Side-chain replacements in an antibody Fv against a bacterial thioredoxin-like fold domain-containing protein

The target is a bacterial thioredoxin-like fold domain-containing protein: MQIKVIGTGCDKCDKLYGNTQEALTELGIEAQLEKVEDLLEIVKLGVMTSPSLMIDGKLVVSGQVVSKDKIKKLLRP

The starting Fv, numbered sequentially along each chain: VH: EVQLVESGGGLVKPGGSLKLSCTASGFTISNYETSWVRQTPEKRLEWVAFIEVYNDNAYYPDTVKGRFTISRDNAENTLYLQMSSLKSEDTAIYYCARNLQGDMDYWGLGTTLTVSS VL: DIQMTQSPSSLSASLGGRVTITCKASQDVDKLLAWYQHKPGKGPRLLIHYADKLQPGIPSRFSGSGSGRDYSFSISNLEPEDVATYYCLQTYDDYSFGAGTKLELK

Predicted complex (target, then binder):
Amino acid sequence: MQIKVIGTGCDKCDKLYGNTQEALTELGIEAQLEKVEDLLEIVKLGVMTSPSLMIDGKLVVSGQVVSKDKIKKLLRP
Amino acid sequence: EVQLVESGGGLVKPGGSLKLSCTASGFTISNYETSWVRQTPEKRLEWVAFIEVYNDNAYYPDTVKGRFTISRDNAENTLYLQMSSLKSEDTAIYYCARNLQGDMDYWGLGTTLTVSS
Amino acid sequence: DIQMTQSPSSLSASLGGRVTITCKASQDVDKLLAWYQHKPGKGPRLLIHYADKLQPGIPSRFSGSGSGRDYSFSISNLEPEDVATYYCLQTYDDYSFGAGTKLELK
């Protein structure tokens, strides 16, 4: 499972990353969690809203922070 | 200049339907998340819908879920709220808003829905 | 479902004075909290985002503070144009508004 938190170094980006990390820990899910902050990489992903969350190449959250409980739901069918 | 203009409010009987419109100018609606928020007669503000820009995911509180649908027409630069199974509790002034990083930074002037028998 | 408890429900203050409004969240909202001004016949106006960050064009006599569950909003050097209802909004998990605080001048 590949998870990306996308955004250019903002406070809200850090919050989304932290919430995602907590959700993974609480569900016991092993995943590659990365923070994509480099503008060139962000443009390549085609997601210019910040912060955003991508799971296995699928954009699941755009332009907002969501709680760890919401992320847990996005990680489960 | 950023502007949002709501329209389509009116008087509807319980169980009825109504579609609200919100025309945006000064920005491109397809570049922003957008929301609908209502003010009740008791002066409470209640969020009622949110739509994401890239994946069209829509979010609703339980009070309106299944009855309200947010959508947009990017060619017309217009946001919509389709409301059905209306209740007296839905009586409110309805605002559309532009979201930036989750905050609603610009709002319209509102359009009034009255649901009355 | 995050409940926002806003206090007081109304207040009255003199020109040039200072007022403080508080919001307490039912859980930690991680500074994802905004303050809005609302006048009749207009849409709400965003004043403060991320608990303490002033929106462009908003006078510096408006301020916000807080973290966790406890947030405050203040207006100094009150002017007649500040007569309005003020709301907090959490944006951490969906959106929940406080009940509002109606500000009047003495």
């Amino acid at each position: 499972m590949q998870i990306k938190v996308i955004g250019t170094g903002c406070d809200k980006c850090d919050k989304l990353y932290g919430n995602t990390q907590e959700a993974l820990t609480e569900l016991g899910i092993e995943a590659q969690l990365e923070k994509v902050e480099d503008l060139l990489e962000i443009v390549k992903l085609g997601v210019m809203t910040s912060p955003s969350l991508m799971i296995d190449g699928k954009l699941v959250v755009s332009g907002q922070v969501v709680s760890k409980d919401k992320i847990k739901k996005l990680l489960r069918p | 200049e950023v502007q949002l203009v709501e329209s389509g409010g009116g008087l509807v009987k319980p169980g009825g339907s109504l579609k609200l419109s919100c025309t945006a100018s000064g920005f491109t609606i397809s570049n922003y998340e957008t929301s609908w928020v209502r003010q009740t007669p008791e002066k409470r503000l209640e969020w009622v819908a949110f739509i994401e820009v890239y994946n069209d995911n829509a979010y609703y509180p339980d009070t309106v879920k299944g009855r309200f649908t947010i959508s947009r027409d990017n060619a017309e630069n217009t946001l919509y709220l389709q409301m059905s199974s209306l209740k007296s509790e839905d009586t409110a002034i309805y605002y559309c808003a532009r979201n930036l990083q989750g905050d609603m930074d610009y709002w319209g002037l509102g359009t009034t829905l009255t649901v009355s028998s | 479902d995050i409940q926002m408890t806003q206090s007081p429900s109304s207040l009255s203050a003199s020109l040039g004075g200072r007022v403080t409004i508080t919001c307490k969240a039912s859980q930690d909202v991680d500074k994802l909290l905004a303050w809005y001004q609302h006048k009749p016949g207009k849409g709400p106006r965003l004043l403060i985002h991320y608990a303490d960050k002033l929106q462009p064009g908003i006078p510096s006599r408006f301020s916000g503070s807080g973290s966790g569950r406890d947030y405050s909003f203040s207006i100094s050097n009150l002017e007649p144009e500040d007569v309005a209802t003020y709301y907090c909004l959490q944006t951490y998990d969906d959106y929940s508004f406080g009940a509002g605080t109606k500000l009047e001048l003495k």

All structures and binding effects are computed rather than measured, and may be mistaken.

The first variant makes heavy E52Y+N55S in CDR-H2 of the starting design, the initial parent. E52 lies against target V61 and S62 and hydrogen-bonds to Q64 and the S62 backbone, while N55 bonds to the L59 backbone. The predicted interaction is essentially unaffected, and the parent stays. These bonds disappear, but Y52 rests on target S62 and Q64, and heavy Q101 reaches the target S50 backbone, which may compensate.

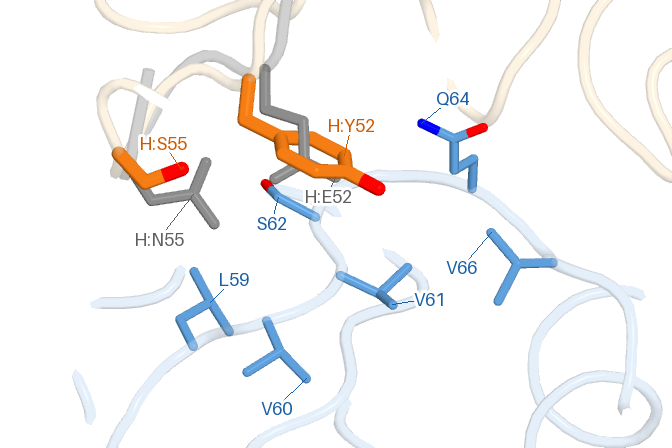
Heavy E52Y+N55S beside target L59, S62 and Q64, with old side chains gray, new ones orange and target residues blue. The close-ups each come from a single predicted structure, whose polar contacts are dashed; the text goes by what most predictions agree on, which may be fewer bonds.

Next comes heavy V53F (CDR-H2) with light L32R (CDR-L1). V53 grazes target T49 and S62, and L32 contacts K12 and V65. The computed binding call is a large loss, and the variant is dropped. No reliable complex emerges. The phenyl ring may be too bulky, or the arginine may be repelled by target K12.

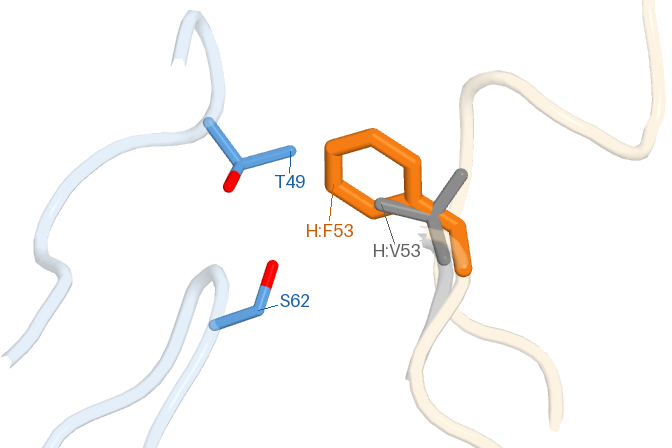
Heavy V53F near target T49 and S62, overlaid on the parent's pose.

Light Y50F+Y92R alters CDR-L2 and CDR-L3. Y50 sits against target D11 and K12, while Y92 touches S67 and shares a backbone hydrogen bond with it. Predicted affinity turns out higher, and this variant becomes the parent. F50 adds contact with target K15, whereas R92 only brushes V65 through S67. Heavy E33 gains target T49 as a hydrogen-bond partner and G63 as a neighbor, and heavy Q101 bonds to target S50. Phenylalanine may suit the lysines' aliphatic stems, though neither replacement is tested alone.

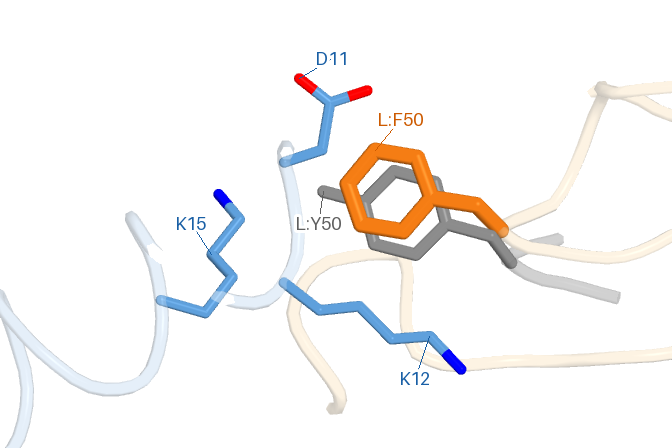
Light Y50F beside target D11, K12 and K15.

Heavy N31S+Y54K spans CDR-H1 and CDR-H2. N31 skims target T49, while Y54 covers V47, T49 and L59 and bonds to the M48 backbone. The variant is predicted to bind more strongly than the parent, and succeeds it. S31 remains peripheral, and K54 hydrogen-bonds to the target G46 backbone. Heavy V53 now meets target M48, and heavy Q101 meets P51. Exchanging a rigid ring for a flexible amine may let the loops settle closer.

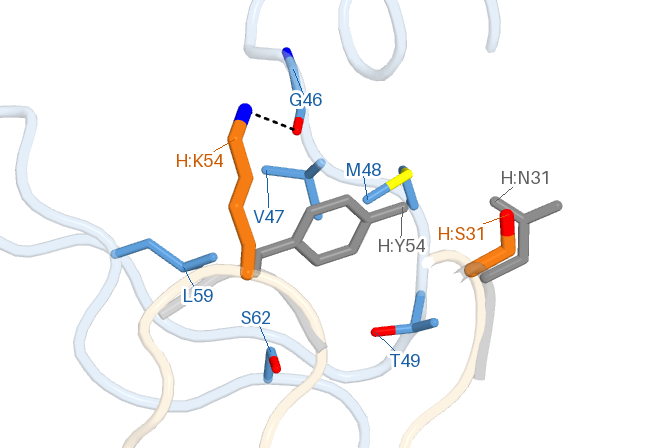
Heavy N31S+Y54K near target G46, M48, T49 and L59.

Heavy K54Y+D56N, in CDR-H2, replaces the lysine bonded to target G46 and an aspartate with no lasting target contact. Modelled binding declines, so the parent is kept. Y54 recovers its former contacts and N56 makes none, while heavy E33 loses target G63 and heavy V53 loses M48. This is consistent with a preference for lysine at 54, although D56N could contribute.

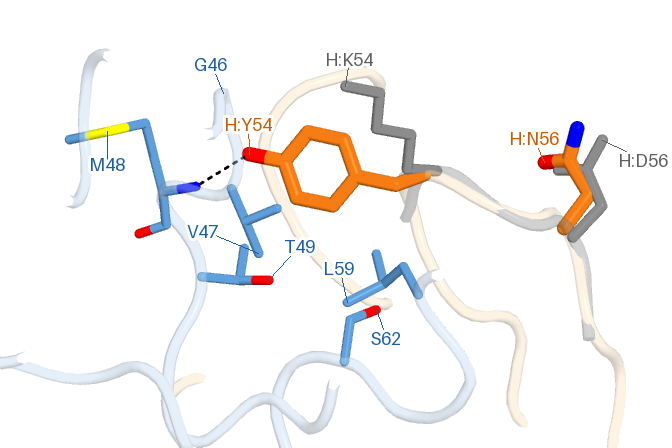
Heavy K54Y+D56N near target G46, V47, M48, T49 and L59.

In heavy S31R+F50R, the CDR-H1 serine lightly touches target M48 and T49, and the CDR-H2 phenylalanine leans on Q64. Binding is expected to decrease sharply relative to the parent, which remains. The complex cannot be placed with confidence. Two added positive charges may suit this lysine-rich target poorly, and losing the ring at Q64 could also matter.

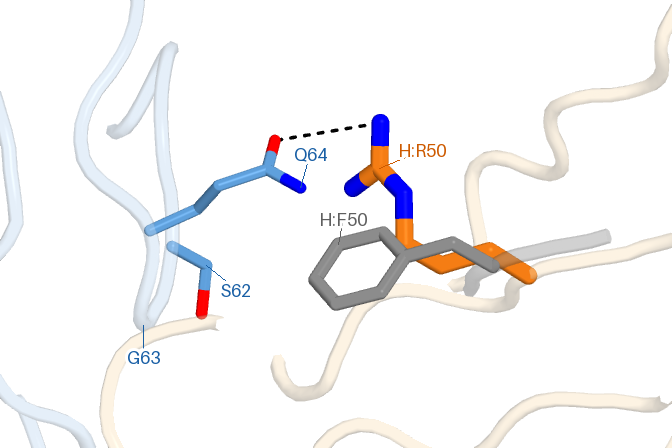
Heavy F50R near target S62, G63 and Q64.

Heavy S30V+N57D changes a CDR-H1 residue at the fringe of target M48 and a CDR-H2 residue bonded to the V60 backbone. The predicted interaction suffers greatly, and the pair is discarded. No dependable binding mode is found. Aspartate cannot donate a side-chain hydrogen bond as asparagine can, which may matter at this strand, but S30V may share the cost.

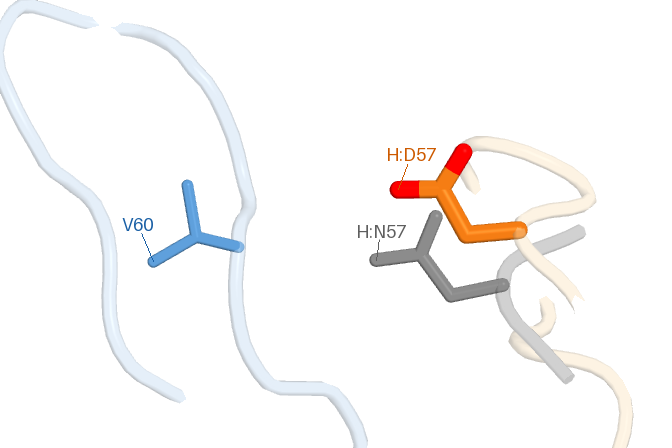
Heavy N57D beside target V60.

Light D93E lengthens a CDR-L3 side chain that touches target S67 and forms a salt bridge with K70. The computed call is a heavy loss, leaving the parent in place. The model no longer settles on an arrangement. Since charge is preserved, the extra methylene probably misplaces the carboxylate or crowds the site.

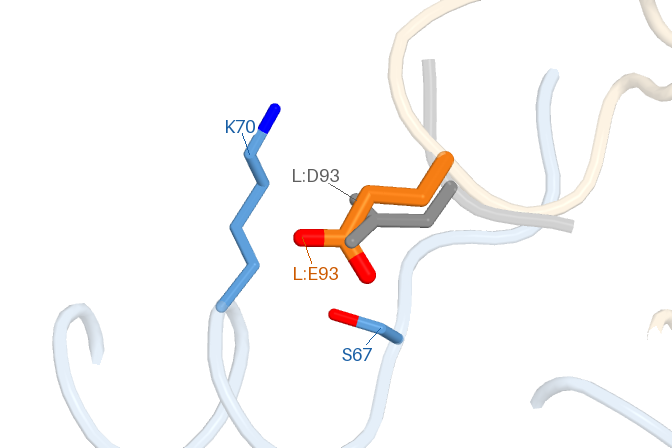
Light D93E beside target S67 and K70.

Heavy N55T (CDR-H2) is combined with light Y95R (CDR-L3). N55 hydrogen-bonds to the target L59 backbone, and Y95 to Q64. Predicted affinity comes out lower, and neither is retained. T55 touches L59 without the bond, R95 still bonds to Q64, and heavy E52 gains a bond there. However, heavy E33 loses target G63, and light D93 and D94 both lose their salt bridges to target K70, perhaps because the neighboring arginine competes for them.

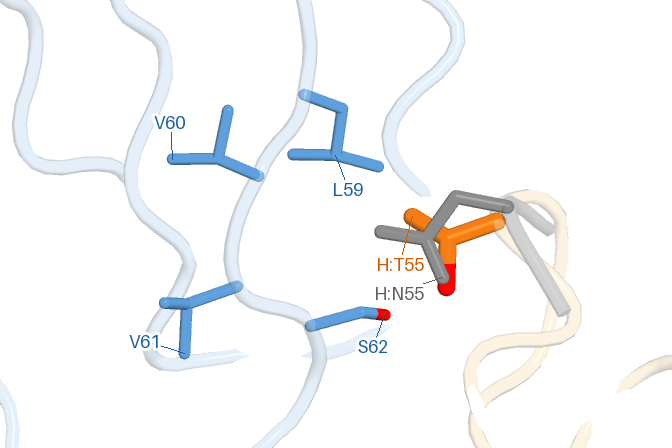
Heavy N55T beside target L59 through S62.

Heavy G102A (CDR-H3) is paired with light D30Y (CDR-L1). G102 bonds backbone to backbone with target G63, and D30 forms a salt bridge with K15. The variant is expected to bind far more weakly than the parent, and is set aside. Its placement is uncertain. A methyl group could obstruct the close backbone approach, and tyrosine cannot replace the ion pair.

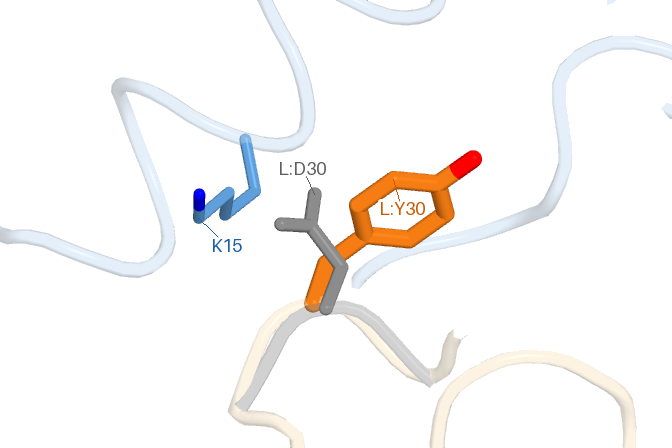
Light D30Y near target K15, overlaid on the parent's pose.

Heavy D103N neutralizes the CDR-H3 aspartate that forms a salt bridge with target K12. Modelled binding falls steeply, and the parent stands. No trustworthy complex is obtained. Asparagine is almost the same size, so the missing charge is the likely cause.

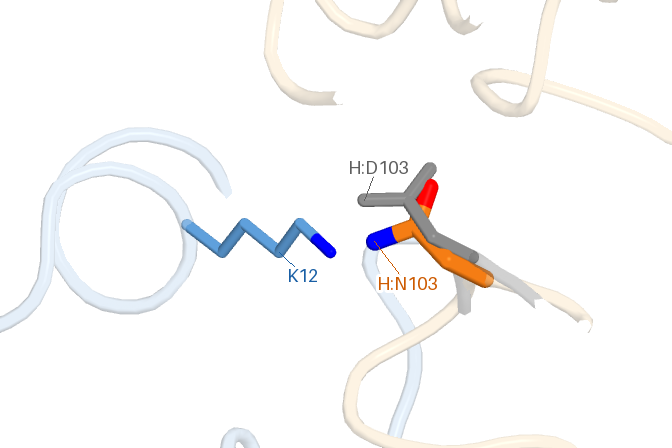
Heavy D103N beside target K12.

Heavy K54N with light R92N replaces the CDR-H2 lysine bonded to target G46 and the CDR-L3 arginine skirting V65 through S67. Binding is expected to decrease, so the parent continues. N54 shifts to target L59 and S62, while N92 stays marginal. Heavy E33, E52 and V53 lose contact with target G63, V61 and M48, respectively. The G63 and M48 losses also accompany K54Y, suggesting that lysine helps position these loops.

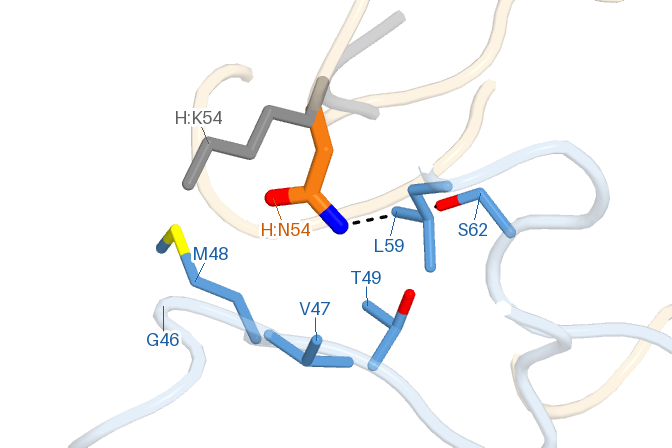
Heavy K54N near target G46, M48, L59 and S62.

Light F50S replaces the CDR-L2 ring lying across target D11, K12 and K15. The predicted interaction suffers badly, and the replacement is rejected. The Fv finds no well-defined position. Serine is probably too small to cover this helical surface as phenylalanine and tyrosine do.

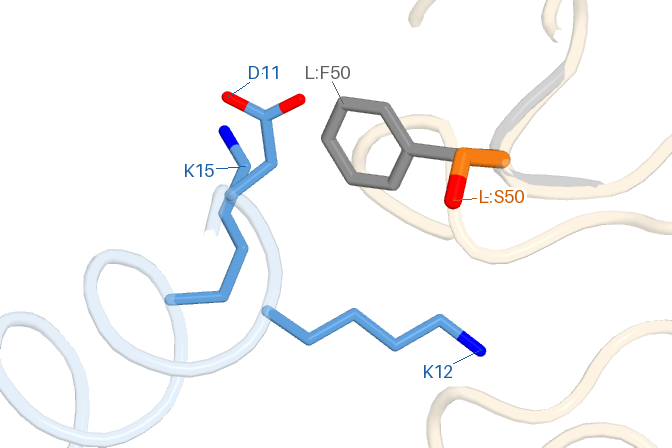
Light F50S near target D11, K12 and K15, overlaid on the parent's pose.

Heavy D105E lengthens a CDR-H3 residue that has no persistent target contact. The computed call is a gain, making this the new parent. E105 also stays clear of the target. Heavy E52 gains a bond to target Q64, and heavy V53 trades its M48 contact for a backbone-mediated bond to S62. The effect appears indirect, and the contacts do not establish its cause.

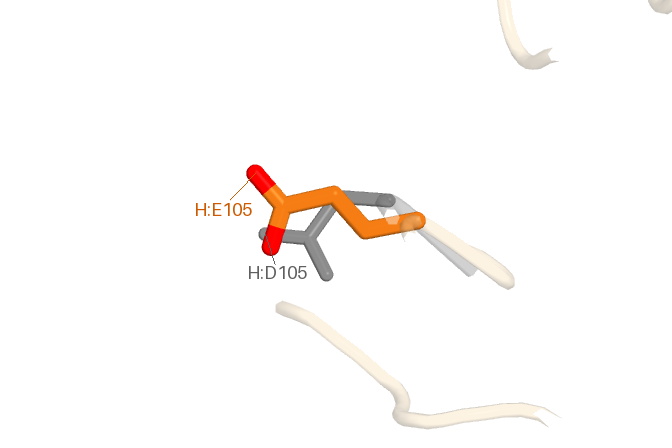
Heavy D105E, with no target residue near enough to draw.

Heavy V53D changes the CDR-H2 valine whose backbone now bonds to target S62. Predicted affinity turns out much lower, and valine is kept. No credible docking results. The bond needs no particular side chain, so the cost may come from burying a charge or distorting the loop.

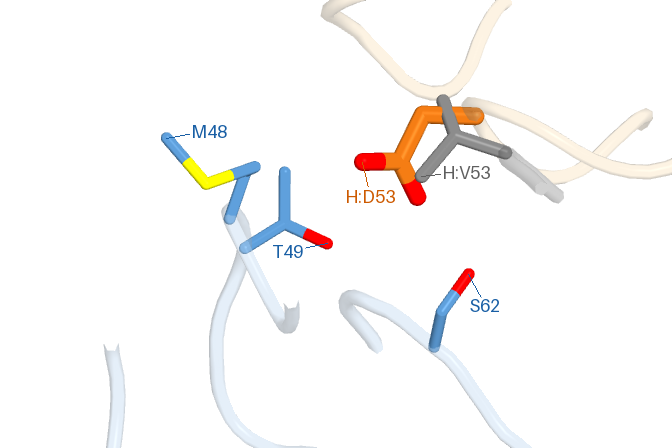
Heavy V53D near target M48, T49 and S62, overlaid on the parent's pose.

Light F50Y+Y95D alters the CDR-L2 ring on target D11, K12 and K15 and the CDR-L3 tyrosine bonded to Q64. The variant is predicted to bind much more weakly than the parent, and is not adopted. Y50 loses K15, and D95 holds no lasting contact. Heavy Y59, heavy Q101 and light D93 also lose packing against target K70, K12 and S67, respectively. Earlier designs accommodate Y50, so Y95D may be the larger liability, though it is not isolated.

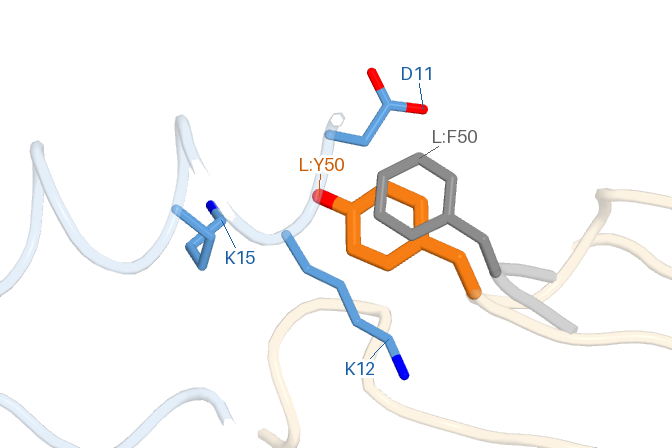
Light F50Y beside target D11, K12 and K15.

The best design overall carries heavy N31S+Y54K+D105E and light Y50F+Y92R. It has a confidently modelled interface and is predicted to bind far better than the starting Fv.

Its sequence is: VH: EVQLVESGGGLVKPGGSLKLSCTASGFTISSYETSWVRQTPEKRLEWVAFIEVKNDNAYYPDTVKGRFTISRDNAENTLYLQMSSLKSEDTAIYYCARNLQGDMEYWGLGTTLTVSS VL: DIQMTQSPSSLSASLGGRVTITCKASQDVDKLLAWYQHKPGKGPRLLIHFADKLQPGIPSRFSGSGSGRDYSFSISNLEPEDVATYYCLQTRDDYSFGAGTKLELK

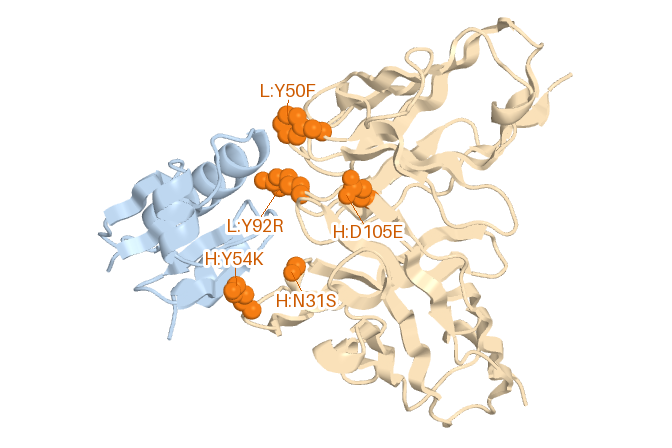
The final complex, with the target pale blue, the Fv pale orange and side chains differing from the start as orange spheres.

The predictions favor a binder that meets the target's helical charges with matched partners: heavy D103 for K12, light D30 for K15, light D93 and D94 for K70, and light K53 for D11. Single replacements argue for keeping the charge at heavy 103, the short acid at light 93 and a ring, probably phenylalanine, at light 50.

Along target L59 through Q64, the favored design offers hydrogen bonds from heavy E33, E52, N55 and N57, light Y95, and the backbones of heavy V53 and G102, with heavy F50 against Q64. Heavy E52 and N55 tolerate at least one joint replacement. Heavy 54 appears to prefer a long, flexible lysine reaching target G46, and glutamate is favored at heavy 105, away from the interface.

The predictions disfavor an acid at heavy 53. Paired replacements also caution, less firmly, against arginine at light 32 or 95 and heavy 31 or 50, added bulk at heavy 53 or 102, and aspartate at heavy 57 or light 95.